# Fitting a nanobody to an OB domain

An exposed valine sits in a loop of the target, an OB domain-containing protein from a marine sediment metagenome. Around it lie hydrophobic strand residues and a helix bearing aspartates, and together they form the site where the starting nanobody is modelled. All structures and binding effects described here are computed predictions, and none has been measured.

Target sequence: MVYQEVNPTTWTYEKEGDFVEGILIRVQSDIGINKAMLYTIETLEGVKDVWGATILDDRMALINVGDKIKITYKGKAKEAKKGKNPAKIFKVEVDKEPIPSTADQ

Starting nanobody: QVQLVESGGGLVQAGGSLRLSCAASGRTSILLSMGWFRQAPGKEREFVAAINLLNGSTYYADSVKGRFTISRDNAKNTVYLQMNSLKPEDTAVYYCAASTRVRLLSFTPEKFNYWGQGTQVTVSS

Co-folded model of the target and the binder:
Amino acid sequence: MVYQEVNPTTWTYEKEGDFVEGILIRVQSDIGINKAMLYTIETLEGVKDVWGATILDDRMALINVGDKIKITYKGKAKEAKKGKNPAKIFKVEVDKEPIPSTADQ
Amino acid sequence: QVQLVESGGGLVQAGGSLRLSCAASGRTSILLSMGWFRQAPGKEREFVAAINLLNGSTYYADSVKGRFTISRDNAKNTVYLQMNSLKPEDTAVYYCAASTRVRLLSFTPEKFNYWGQGTQVTVSS
């Protein structure tokens, strides 16, 4: 048997509704020249890296590593600051088990 | 599974120093922040200090700023709390805590998923 390295691929999106879903397994910060966040998600189709963006990072603030999540691209903002691309809009959902009673924590 | 084990507590005279350590073991790669809380008898557990394990940013309660320093080892499995200029008011059980939250916007106990057993710090006058 021969083991081979399995590397993440970058999640890309073009249209509103494009999504990635799976388990958030790693978070990195200050990556690359833009010092961006990098979120690594284990999906049924393999491991995906998701680059941070202003709105996405804000949505991710309440997520824990290990959560099952779905990230959906919602298009670009209708306006952008001069000299900048329009902000990319994202929705983030977490698959939560029903909240147990406070006595069962 | 993650386990946290504190060490370094004890008895010290006012004005003295102690260094607490917290070693994390198990699935430590999921931890994004670590820190310290303390609880004096009859009081609620209060935040002392935290460090963001991704970027090294540190945070302190106002009552300890300038006296306490939180740091981490290169492997990011152990955090330290250097406590200088200790006062009797610092007497408490000190708890190591760790969080898997992507970003901590506040430092309250419910944001931390893992806790140590605590180590007693007693500062005599």

Residues are numbered sequentially along each chain, not by an antibody scheme. That valine is target Val65, and the binder's CDR1 loop rests on it through Ile30 and Leu32. Leu54 of CDR2 lies against target Val27 and Ser29. In CDR3, Thr100 to Arg103 run alongside the target's backbone from Val65 back toward the helix.

1. What happens when the binder takes Leu32Pro, Thr100Ser and Arg101Gly together? The variant is expected to reduce affinity. In the starting design, Leu32 covers target Val27 and Val65, Thr100 hydrogen-bonds to target Asn64 and the Val65 backbone, and Arg101 leans on target Leu62 and Asn64. The variant cannot be placed reliably, so its contacts are unknown. Lost side-chain surface or altered loop shapes could be responsible, and no single substitution can be blamed.

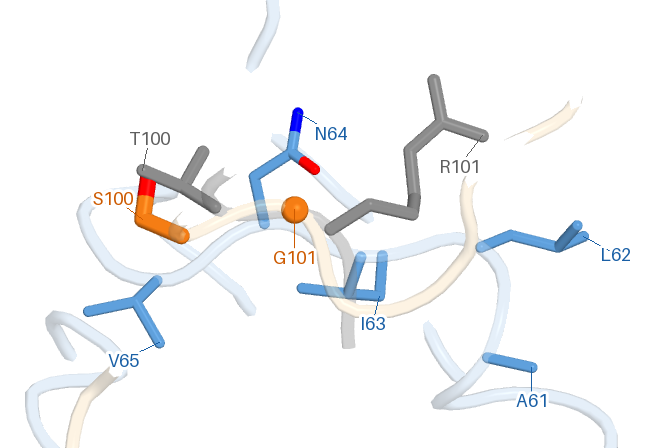
Arg101Gly and Thr100Ser are shown beside target Leu62, Asn64 and Val65, with old side chains gray, new ones orange and target residues blue. Throughout, dashed lines are the polar contacts of just the one model drawn; the discussion ignores those that don't recur across predictions.

2. How does Ile30Asn in CDR1 fare on its own? It is expected to reduce affinity relative to the starting design. Ile30 lies against target Val65, whereas the asparagine variant has no dependable binding pose. Asparagine is similar in size but polar, and a valine side chain offers its amide no hydrogen-bond partner, which suggests that this position prefers a nonpolar surface.

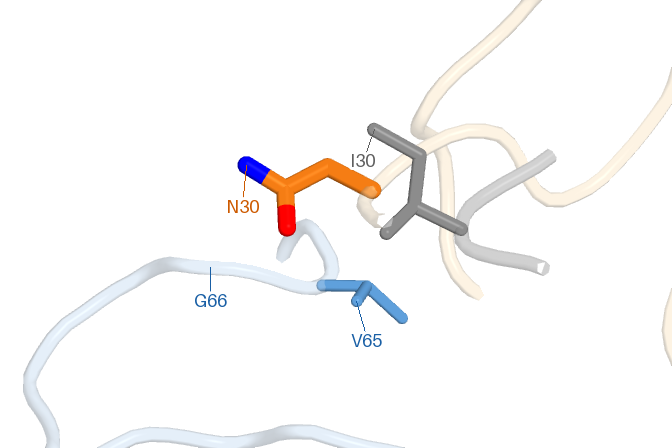
Ile30Asn is shown near target Val65 and Gly66.

3. What follows from combining Ile30Glu, Arg101Gly and Val102Ile? Reduced affinity is expected, and the starting design remains the running best. The substitutions put a charge where Ile30 meets target Val65, remove the side chain lying on target Leu62, and enlarge the residue facing target Val27, Met60 and Ile63. The model settles on no clear arrangement, and the separate effects cannot be untangled here.

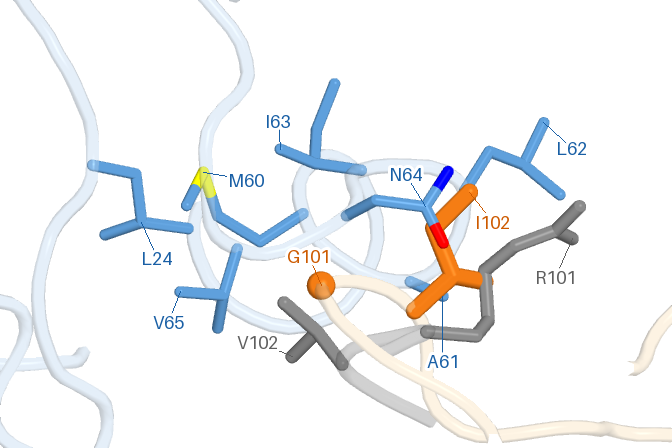
Val102Ile and Arg101Gly are laid onto the earlier design's pose, near target Met60, Leu62, Ile63 and Asn64.

4. What does shortening a CDR1 side chain with Leu32Val do? This substitution is expected to enhance affinity, and the variant becomes the running best. Leu32 rests on target Val27 and Val65, while Val32 only grazes Val65. The contacts therefore do not explain the gain. A compact, branched residue may suit the loop's shape better, but that is conjecture.

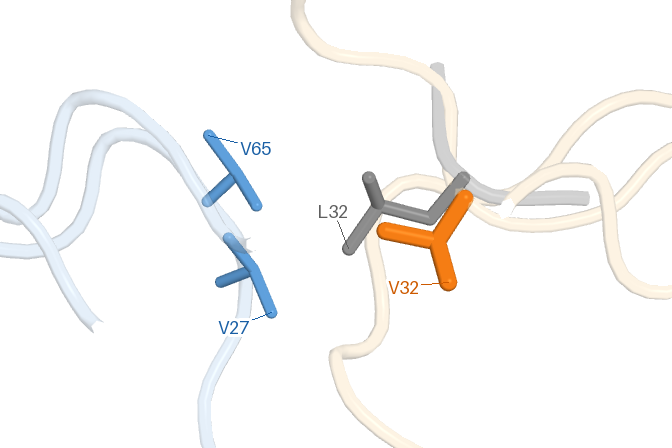
Leu32Val is shown with target Val27 and Val65.

5. How do Val32Met, Asn55Gln and Arg103Phe, one in each CDR, compare with the running best? They are expected to reduce affinity greatly. Val32 only brushes target Val65, and Asn55 has similarly faint contact with target Ser29 and Asp30. Arg103 is more engaged, forming a salt bridge with target Asp58 and resting on Ala61 in the helix. With no trustworthy pose for the variant, the loss of that positive side chain is a reasonable suspect, though it is not isolated.

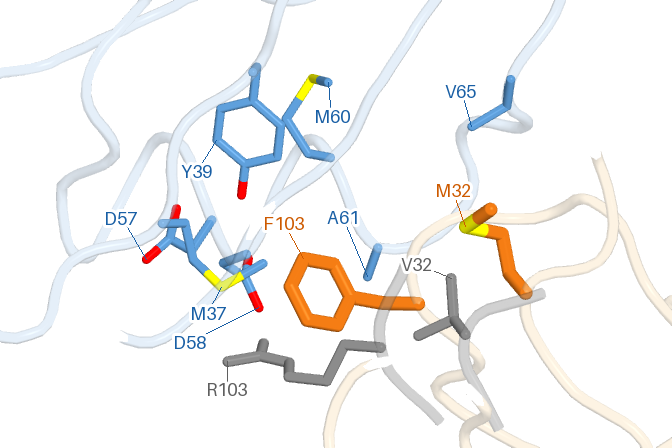
Arg103Phe and Val32Met are shown with target residues including Asp57, Asp58, Ala61 and Val65.

6. What comes of Thr28Ile, Ile30Tyr and Val102Ile? Together they are expected to enhance affinity, and all are carried forward. Binder position 28 makes no lasting contact before or after. Tyr30 keeps the contact with target Val65 and extends it to Ile25 and Gly66, as a broad ring can. Ile102 meets the same target residues as valine, namely Val27, Met60 and Ile63, and keeps the backbone hydrogen bond to Ile63. Binder Arg103 also gains a backbone hydrogen bond with target Ala61. Fuller coverage of nonpolar surface is a plausible explanation, but the credit belongs to the set.

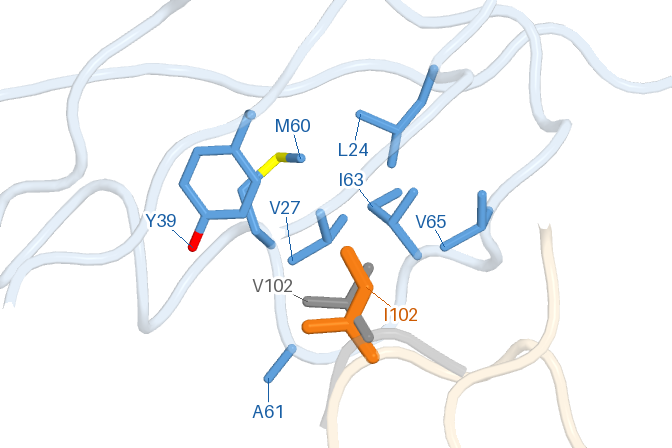
Val102Ile is shown among target residues including Val27, Tyr39, Met60 and Ile63.

7. What is the effect of Arg103Tyr alone? It is expected to reduce affinity sharply. In the running best, this CDR3 arginine pairs with target Asp58, hydrogen-bonds to the backbones of target Asp57 and Ala61, and lies against Ala61. The tyrosine variant finds no convincing placement. A stiff, neutral ring is probably a poor substitute for a flexible, positive side chain beside this acidic helix.

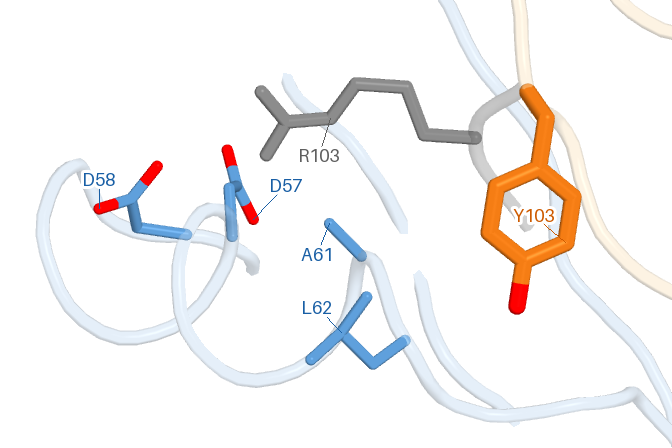
Arg103Tyr is laid onto the earlier design's pose, beside target Asp57, Asp58 and Ala61.

8. What about Arg101Asn, nearby in CDR3? A large reduction in affinity is expected. Arg101 lies along target Leu62 and makes a hydrogen bond involving backbone with target Asn64, while the variant's position on the target is uncertain. Arginine has a long hydrocarbon stem as well as a charge, and asparagine may simply be too short to cover the leucine.

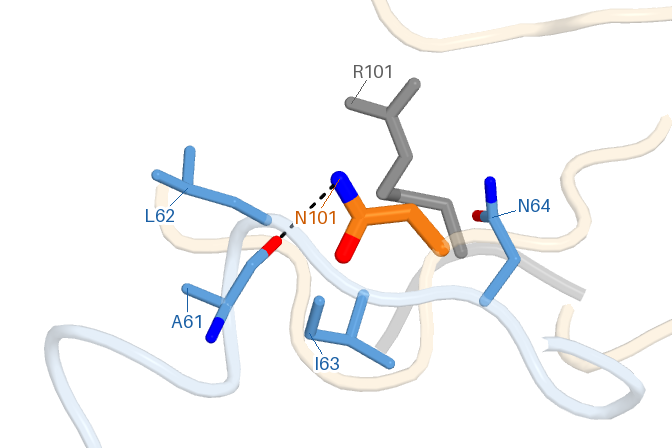
Arg101Asn is shown beside target Ala61, Leu62, Ile63 and Asn64.

9. Does reversing a charge later in CDR3, with Lys111Glu, make a difference? It is expected to enhance affinity, and Glu111 joins the running best. Neither lysine nor glutamate holds a steady contact with the target, although binder Ile102 now also reaches target Tyr39. The effect seems indirect, perhaps acting through loop shape or overall charge, and the contacts do not establish its cause.

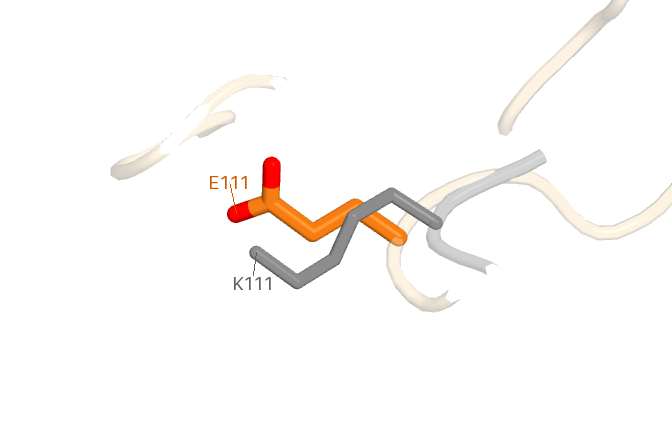
Lys111Glu is shown with no target residue close enough to be drawn.

10. What happens with Leu54Ser, Arg101Thr and Arg103Thr in one variant? The combination is expected to reduce affinity greatly. Small hydroxyl-bearing residues replace the side chains that meet target Val27, Leu62 and the helix around Asp58, respectively. No reliable complex emerges. Losing reach, nonpolar surface and positive charge at once could account for this, in unknown proportions.

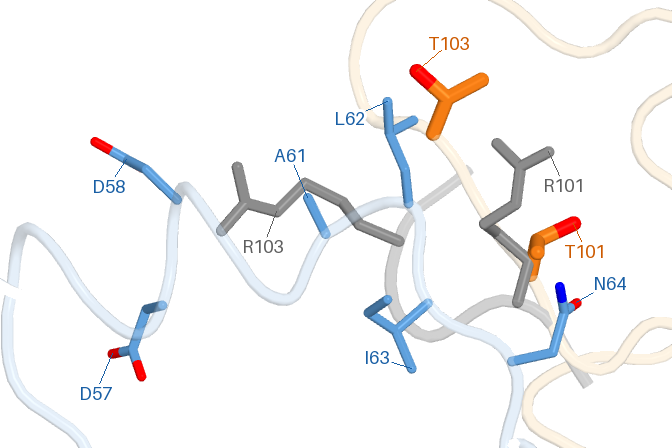
Arg101Thr and Arg103Thr are laid onto the earlier design's pose, near target Asp58, Ala61, Leu62 and Asn64.

11. How does Arg101Lys, which keeps the positive charge, compare? It is expected to reduce affinity, so arginine stays. Lys101 preserves the hydrogen bond to target Asn64 but gives up the contact with target Leu62. Elsewhere, binder Ile102 picks up target Leu24, while binder Arg103 loses its backbone bond with target Ala61. Charge alone appears insufficient at position 101, where arginine's length and flat tip may help it lie against the leucine.

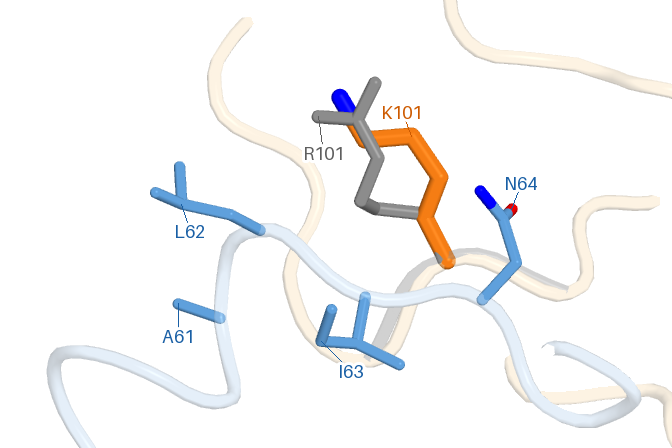
Arg101Lys is shown with target Ala61, Leu62, Ile63 and Asn64.

12. And what of the same exchange made as Arg103Lys? Affinity is expected to stay about the same, and the running best keeps its arginine. Lys103 retains both the packing and the backbone bond with target Ala61, but loses the salt bridge to target Asp58 and the bond to Asp57. Meanwhile, binder Leu105 comes to rest on target Leu62. The salt bridge thus seems dispensable here, either because a long, positive side chain is enough or because the new contact compensates.

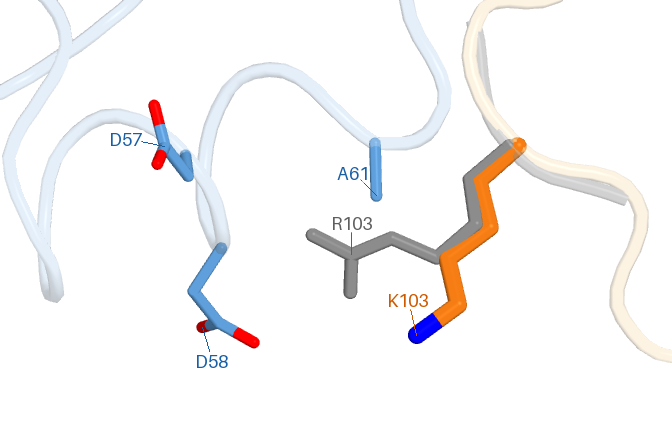
Arg103Lys is shown beside target Asp57, Asp58 and Ala61.

13. Where do Leu54Phe, Thr100Ile and Arg101Tyr lead? They are expected to reduce affinity by a wide margin. Phenylalanine adds bulk where Leu54 meets target Val27, isoleucine lacks the hydroxyl with which Thr100 can bond to target Asn64, and tyrosine replaces the arginine over target Leu62. The variant has no well-defined pose to inspect. The other results at position 101 make that substitution a suspect, without clearing its companions.

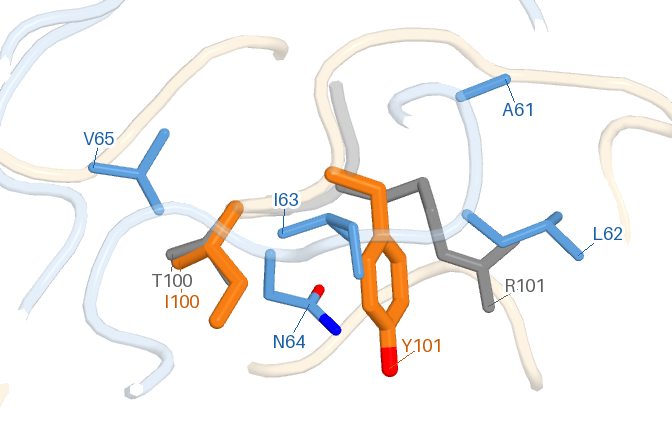
Thr100Ile and Arg101Tyr are laid onto the earlier design's pose, near target Leu62, Asn64 and Val65.

14. What results from Tyr30Thr, Leu54Pro and Ile102Val? Affinity is expected to be much reduced. Thr30 keeps target Val65 but lets go of Ile25 and Gly66, Pro54 scarcely reaches target Val27, and Val102 loses target Tyr39. The binder shifts, bringing its Asn55 onto target Ser29 and its Leu105 onto target Ala61, while Arg103 loses its hydrogen bonds to target Asp57 and Ala61. The new contacts apparently do not make up for these losses, which cannot be assigned to one substitution.

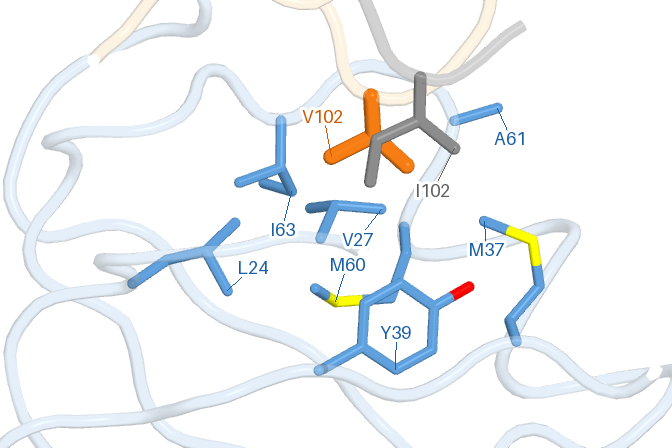
Ile102Val is shown among target residues including Val27, Tyr39, Met60 and Ile63.

15. What does the charge reversal Arg101Glu do? It is expected to reduce affinity steeply. Arginine's contacts with target Leu62 and Asn64 give way to a complex that cannot be modelled with confidence. Glutamate is shorter and brings negative charge toward a site that already carries aspartates. Since neutral asparagine and positive lysine also fall short, the loss of arginine's shape probably matters alongside any repulsion.

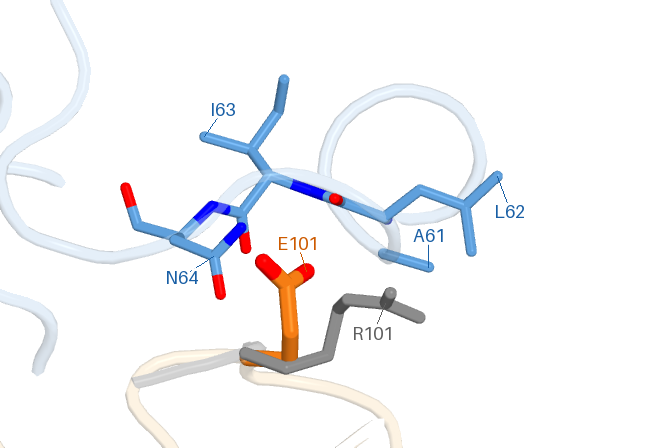
Arg101Glu is laid onto the earlier design's pose, beside target Ala61, Leu62, Ile63 and Asn64.

16. What happens when Tyr30Gly removes a CDR1 side chain? The substitution is expected to reduce affinity, and tyrosine is retained. Tyr30 spreads over target Ile25, Val65 and Gly66, whereas glycine makes only glancing contact with Val65. This single substitution supports the idea that covering the patch is useful, although glycine may also loosen the loop.

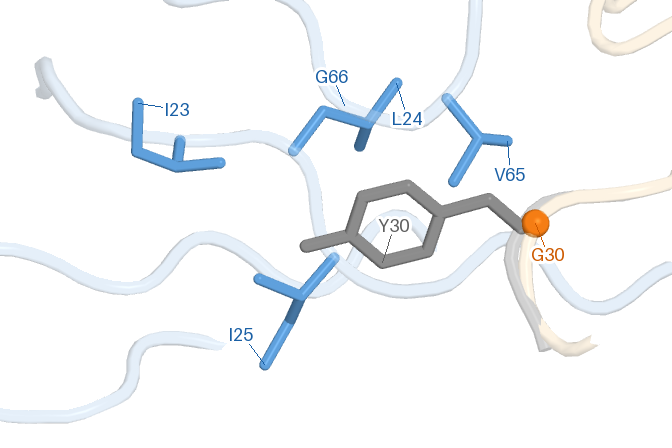
Tyr30Gly is shown with target residues including Ile25, Val65 and Gly66.

The best design overall is variant 9, which carries Thr28Ile, Ile30Tyr, Leu32Val, Val102Ile and Lys111Glu. These substitutions are together expected to enhance affinity greatly over the start, and the modelled interface is moderately confident.

Final nanobody: QVQLVESGGGLVQAGGSLRLSCAASGRISYLVSMGWFRQAPGKEREFVAAINLLNGSTYYADSVKGRFTISRDNAKNTVYLQMNSLKPEDTAVYYCAASTRIRLLSFTPEEFNYWGQGTQVTVSS

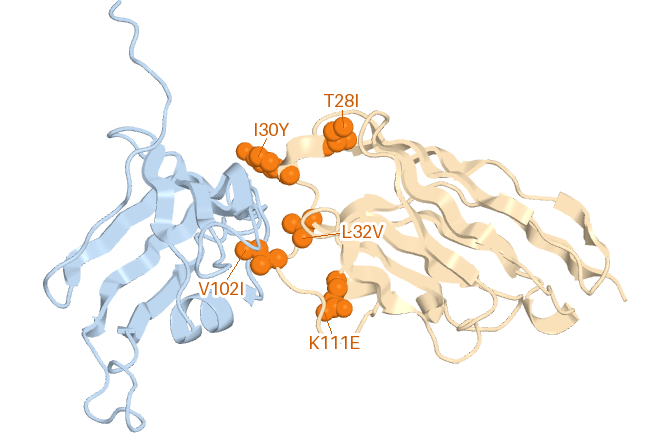
The whole final complex is shown with the target pale blue, the binder pale orange and the side chains that differ from the start as orange spheres.

The predictions favor a binder whose CDR3 positions 100 to 103 hydrogen-bond along the target from Ala61 to Val65. In the best design, Thr100 offers a hydroxyl to target Asn64, and Ile102 sets a branched hydrophobic side chain among target Val27, Tyr39, Met60 and Ile63, though neither position is tested alone. Position 101 favors arginine over target Leu62, even in preference to lysine. Position 103, beside the acidic helix, accepts either of these long, positive residues.

Around that core, the favored design has tyrosine at binder position 30 to cover target Ile25, Val65 and Gly66, and keeps leucine at 54 against target Val27. Valine at 32 and glutamate at 111 are also preferred, for reasons the contacts leave open. The predictions argue against glycine or a small polar residue at 30, any of the tested replacements for Arg101, and an aromatic ring at 103.